Biochemist: The target is a bacterial putative addiction module antidote protein.

Target sequence: MMKTTTSLYDVAEHLRTPEDMAAYLEACIEEADGDAVFIAKALGDIARAQGMTQVARDSGLSRESLYRALSGERSPSFDTILKVVTALGLKLSAGVRSEVEVT

Starting minibinder: MIILYARSGGRWRLLIQVRRRDSSGRTYQEAQYRYEFDEIDDLRDAILSIARAHGMNARRVSVLPDKEPEDSEEIRRQKREAARDVLRELQ

This is the structural model for those sequences.
């Protein structure tokens, strides 16, 4: 099976509406299974789709700090994650994981 | 596996991302597929072929048709039905 990877090929091209961004983030959180670096990279995909300069401005982070926080080079603080999520026009919420019915 | 598709320029665009964990627990992208189709049924069949080739079941895929506000009801129905069919066929 052929693998295609280029610097011009970016999932951000698919992320054009807030609904698409939220669905993508949710799917990535489910797939991450606790891998915070993977979730940070997913937020990076969404931030690129909106524009890194605008997201940095809206989150109160320097462009360099935002890039490094979302590139997976370091683990960002939860405060940073919340600032980014808010800047993207998203919100975090909690739900109960699906449970097997016990009889 | 994350499966994304959209109707663009009179065609269906498909993006599939396959991820794995390395020995350190880091997640990386093992494979990526990008296709265009004239018909939604061909897109659906490609999704199933690729998912089966990677041993995926319905619990390991996320099917994400885009939410384009300008889509006709027919396009919206096609997006929903393809997602449903993929998940049903993979179990």
């Amino acid at each position: 099976m052929m693998k295609t990877t280029t610097s011009l090929y970016d999932v951000a091209e698919h992320l054009r509406t807030p609904e698409d961004m939220a669905a993508y983030l949710e799917a990535c959180i489910e797939e991450a299974d606790g891998d915070a670096v993977f979730i940070a990279k997913a937020l990076g995909d969404i931030a690129r789709a909106q524009g890194m300069t605008q997201v940095a401005r809206d989150s109160g982070l320097s462009r360099e700090s935002l890039y490094r926080a979302l590139s997976g080079e370091r683990s960002p603080s939860f405060d940073t994650i919340l600032k980014v999520v808010t800047a993207l026009g998203l919100k975090l919420s909690a739900g109960v994981r699906s449970e097997v019915e016990v009889t | 596996m994350i499966i994304l598709y959209a109707r663009s320029g009179g065609r269906w665009r498909l993006l599939i991302q396959v991820r794995r964990r390395d020995s350190s627990g880091r997640t990386y992208q093992e494979a990526q597929y990008r296709y265009e189709f004239d018909e939604i049924d061909d897109l659906r069949d490609a999704i199933l072929s690729i998912a089966r080739a990677h041993g995926m079941n319905a619990r390991r895929v996320s099917v994400l048709p885009d939410k384009e506000p300008e889509d006709s009801e027919e396009i919206r129905r096609q997006k929903r039905e393809a997602a449903r069919d993929v998940l049903r066929e993979l179990q």

Structural biologist: All structures and outcomes here are computed predictions, with nothing measured in a lab.

Biochemist: What does Q17F do to the binder?

Structural biologist: Q17, on the binder's second strand, rests against target V11. The mutant is a far poorer predicted binder, so Q17 stays. It has no reliable placement on the target, so contacts cannot explain the loss.

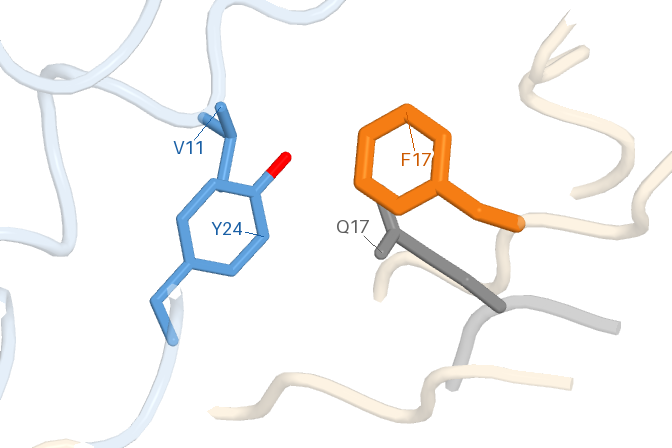
Q17F near target V11 and Y24, with the old side chain gray, the new one orange and target residues blue. Here and below, any dashes link polar atoms that lie close in one sampled model; some don't hold up in repeat predictions, and the text doesn't count them.

Biochemist: And I2W?

Structural biologist: I2, on the first strand, nestles among Y24, A27, C28 and E31 of a target helix. Predicted affinity decreases sharply, and the change is dropped. No dependable complex emerges; tryptophan is probably too large for a space that suits isoleucine.

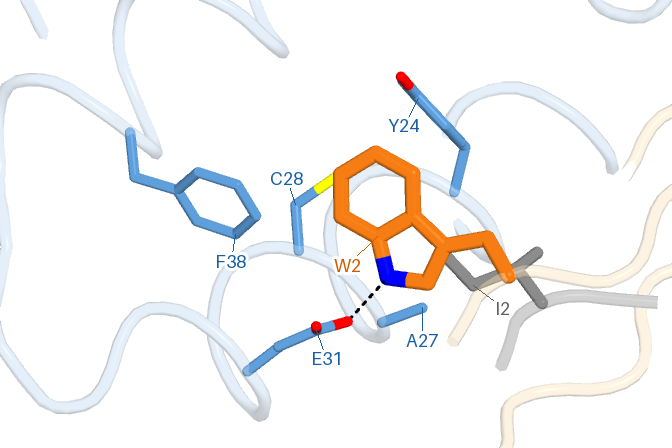
I2W with target Y24, A27, C28, E31 and F38.

Biochemist: How about K67F?

Structural biologist: This binder loop lysine touches target E19 and hydrogen-bonds through its backbone to target D20. The mutant comes out far behind in the prediction, so lysine stays. Its placement is uncertain, but an oily ring plausibly suits this acidic patch poorly.

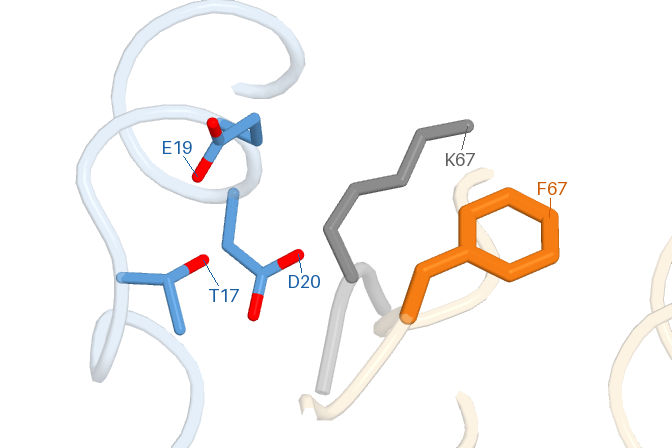
K67F beside target T17, E19 and D20.

Biochemist: What happens with R21Y?

Structural biologist: R21, on the second strand, hydrogen-bonds to the backbone of target A32. Predicted affinity is about unchanged, and R21 stays. Tyrosine only grazes A32, and the binder shifts, trading contacts elsewhere in ways that may cancel out.

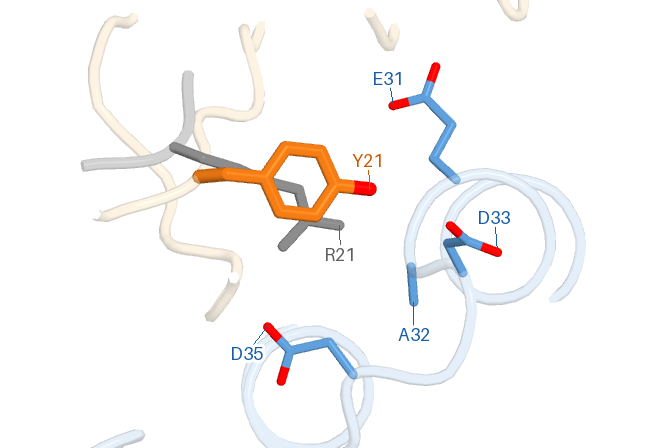
R21Y near target E31, A32, D33 and D35.

Biochemist: What about S8R?

Structural biologist: S8, on the first strand, has no lasting contact with the target. The mutant is expected to be a stronger binder and becomes the working design. Arginine lies against target R16, which loses its salt bridge to binder E68. The added contact may outweigh that loss and the closeness of two positive charges.

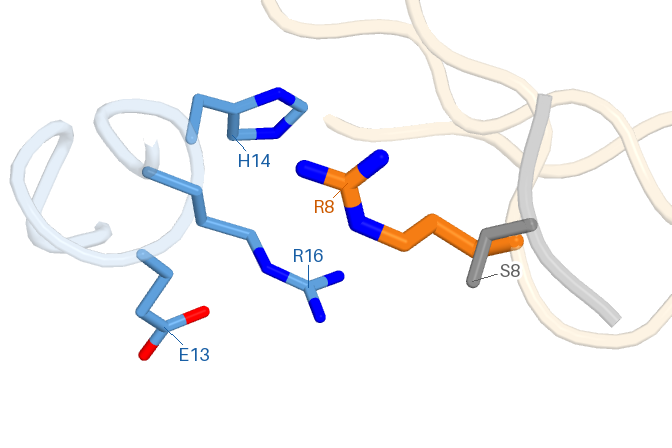
S8R with target E13, H14 and R16.

Biochemist: With R8 in place, what does R26G do?

Structural biologist: R26, on the third strand, leans on target V37. The predicted effect is neutral, so the change is left out. Glycine gives up that contact, and binder R19 and R21 lose polar links, but new hydrogen bonds from binder Q17 to target Y24 and binder T27 to target D35 may compensate.

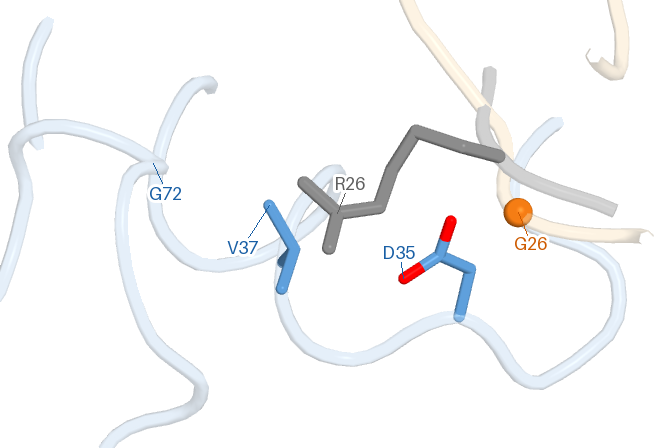
R26G near target D35, V37 and G72.

Biochemist: And R34G?

Structural biologist: R34, on the same strand, sits against target Y9. This mutant comes out ahead in the prediction, so the working design now carries S8R/R34G. Glycine hardly reaches Y9, and no new contact explains the gain. Perhaps the long, charged side chain is awkward to accommodate there.

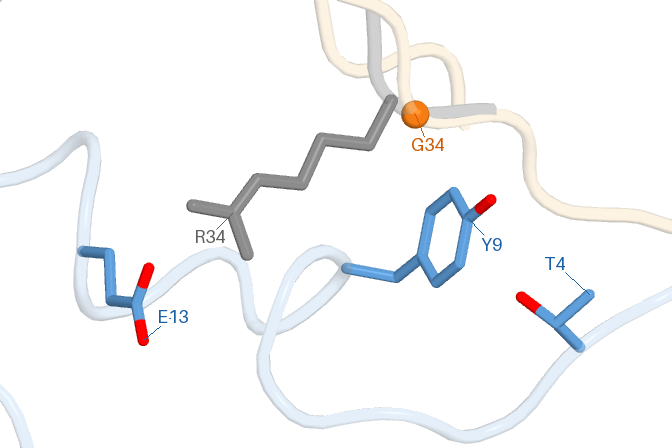
R34G with target T4, Y9 and E13.

Biochemist: How does L64W fare?

Structural biologist: L64, on the fourth strand, touches target A23. The predicted effect is strongly negative, and leucine stays. Tryptophan reaches target A23, E26 and A27, but the binder shifts: its I2, L4 and L15 lose target Y24, V11 and H14, respectively. The large ring seems to lever the hydrophobic center of the interface apart.

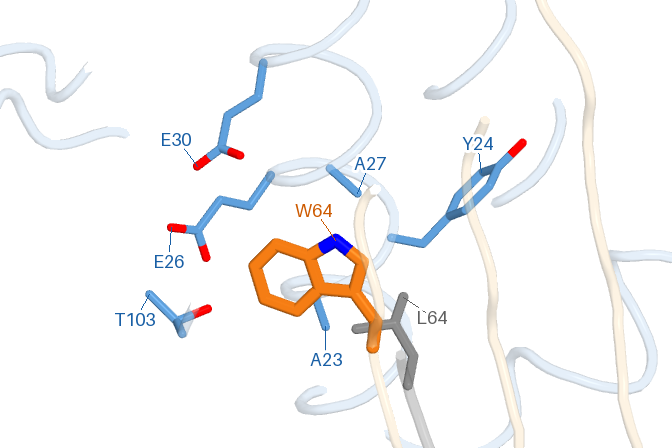
L64W beside target A23, Y24, E26, A27 and E30.

Biochemist: What does Q17F do on top of S8R/R34G?

Structural biologist: Here binder Q17 only brushes target V11 and Y24. The mutant comes out level in the prediction and is not kept. Phenylalanine settles against V11, while binder I2 loses Y24 amid other contact changes, perhaps an even trade. Given its large predicted cost in the starting design, this change appears to depend on the surrounding sequence.

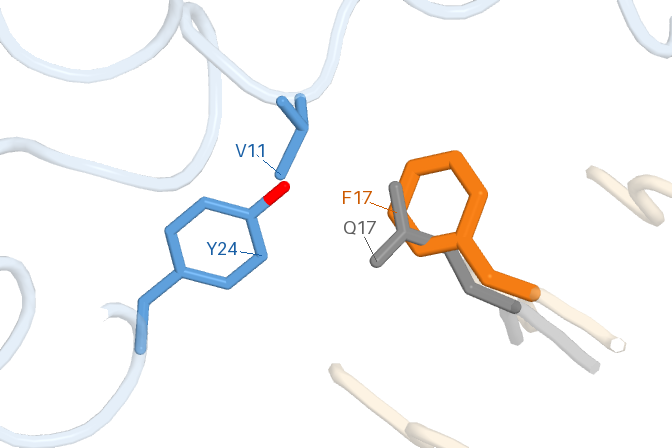
Q17F with target V11 and Y24.

Biochemist: What about L4E?

Structural biologist: L4, on the first strand, lies against target V11 and H14. The mutant is expected to be a much weaker binder, so leucine stays. The prediction finds no convincing arrangement, probably because burying a charge against valine strips away water with little in return.

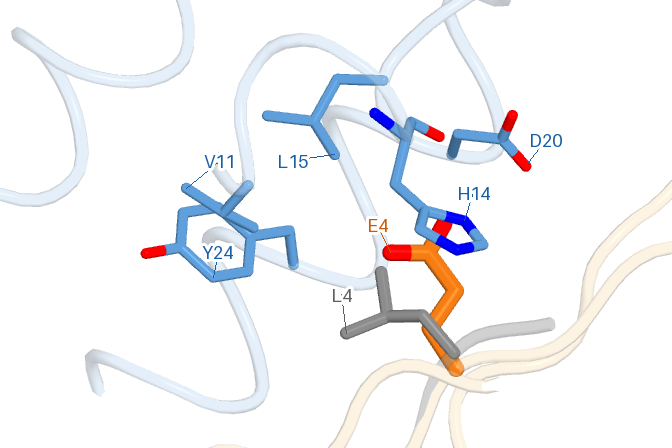
L4E among target V11, H14, L15, D20 and Y24.

Biochemist: And R26Y?

Structural biologist: In the working design, binder R26 forms a salt bridge with target D35. Predicted affinity holds steady, and arginine stays. Tyrosine makes only glancing contact with D35. Since glycine is also tolerated, this side chain probably contributes little.

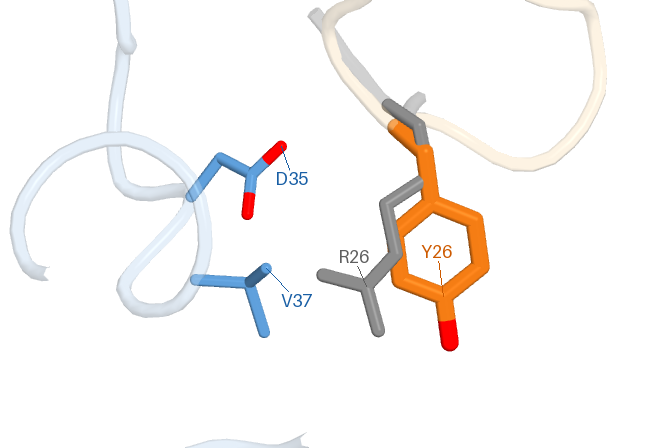
R26Y near target D35 and V37.

Biochemist: What happens with R19F?

Structural biologist: R19, on the second strand, contacts target E31 and F38, forming a salt bridge with E31. Predicted affinity increases, and R19F joins the working design. Phenylalanine touches both residues without the bridge. Binder Q17 also gains contact with target Y24, while binder Q32 loses a hydrogen bond to the backbone of target Y9. A ring beside F38 may be worth more than the charge pair.

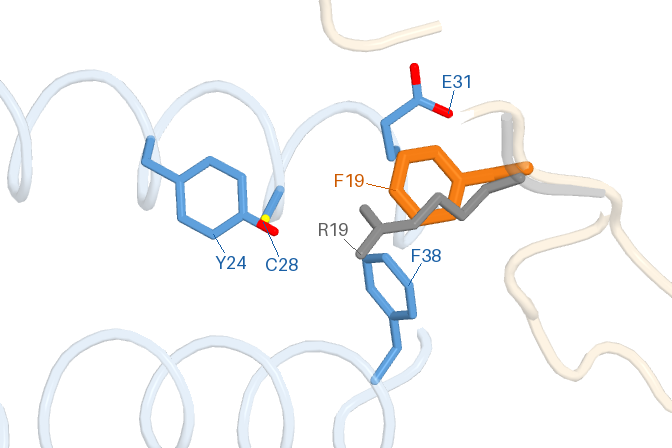
R19F with target Y24, C28, E31 and F38.

Biochemist: How about P69I?

Structural biologist: P69, in a binder loop, touches target T17. The mutant is a comparable predicted binder, so proline stays. Isoleucine makes no consistent contact, suggesting that touching T17 matters little.

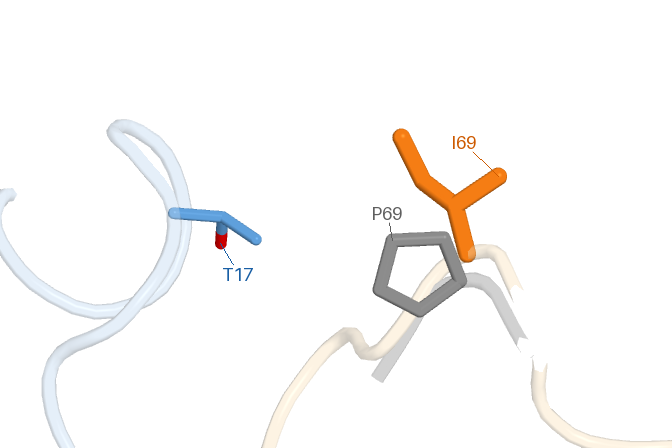
P69I beside target T17.

Biochemist: What does K67R do?

Structural biologist: Binder K67 still meets target E19, with its backbone hydrogen bond to target D20. The predicted effect is neutral, and lysine stays. Arginine preserves both contacts. Set beside K67F, this suggests a preference for a flexible, positive side chain near these acids.

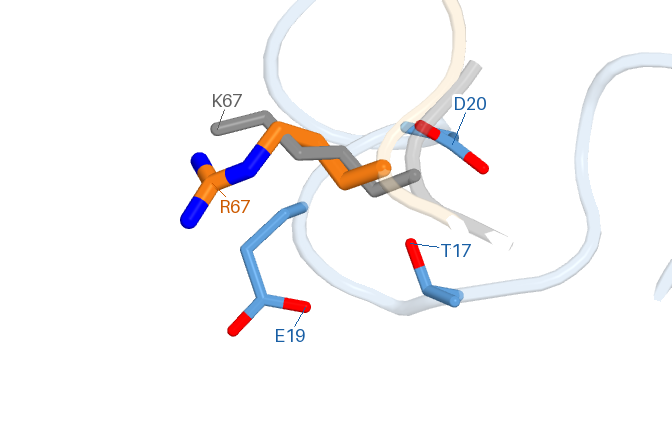
K67R near target T17, E19 and D20.

Biochemist: And Q32M?

Structural biologist: Q32, on the binder's third strand, rests on target Y9. Predicted affinity is much the same, so the change is not carried forward. Methionine keeps the contact, which may depend more on side-chain reach than on polarity.

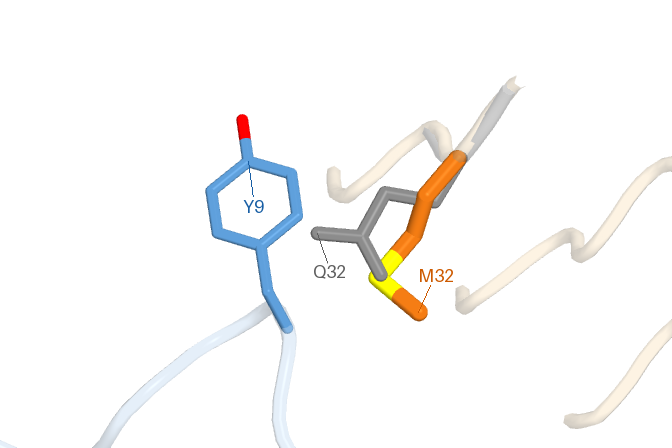
Q32M with target Y9.

Biochemist: How does F19H fare?

Structural biologist: Binder F19 lies against target E31 and F38. The mutant ties with the working design in the prediction, and phenylalanine stays. Histidine keeps both contacts and adds a hydrogen bond to E31, while binder Q17 loses its packing against target Y24. A flat ring may be what both residues usefully supply.

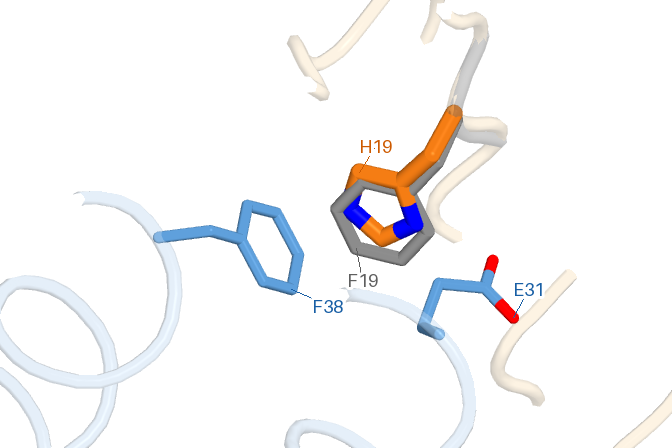
F19H beside target E31 and F38.

Biochemist: Which design is best overall?

Structural biologist: The one carrying S8R/R19F/R34G. It is a far better predicted binder than the start, with a confidently modelled interface.

Final sequence: MIILYARRGGRWRLLIQVFRRDSSGRTYQEAQYGYEFDEIDDLRDAILSIARAHGMNARRVSVLPDKEPEDSEEIRRQKREAARDVLRELQ

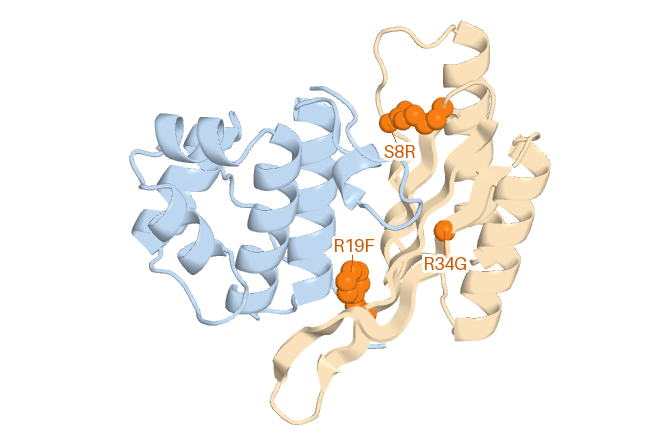
The final complex, with the target pale blue, the binder pale orange and side chains that differ from the start as orange spheres.

Biochemist: So what does this target want from a binder?

Structural biologist: The predictions favor medium-sized hydrophobic side chains against its helices: binder I2 among target Y24, A27 and C28, binder L4 against target V11 and H14, and binder L64 against target A23 and Y24. Tryptophan at binder position 2 or 64, or glutamate at 4, carries a large predicted cost.

Around that center, they favor phenylalanine or histidine at binder position 19, beside target E31 and F38, along with arginine over serine at binder position 8 and glycine over arginine at 34. Binder position 67, facing target E19 and D20, does well with lysine or arginine and badly with phenylalanine. Phenylalanine at binder position 17 is at best neutral, while 21, 26, 32 and 69 tolerate the changes tried. Overall, the predictions favor keeping the hydrophobic center snug and free of extra bulk or buried charge over preserving every salt bridge around it.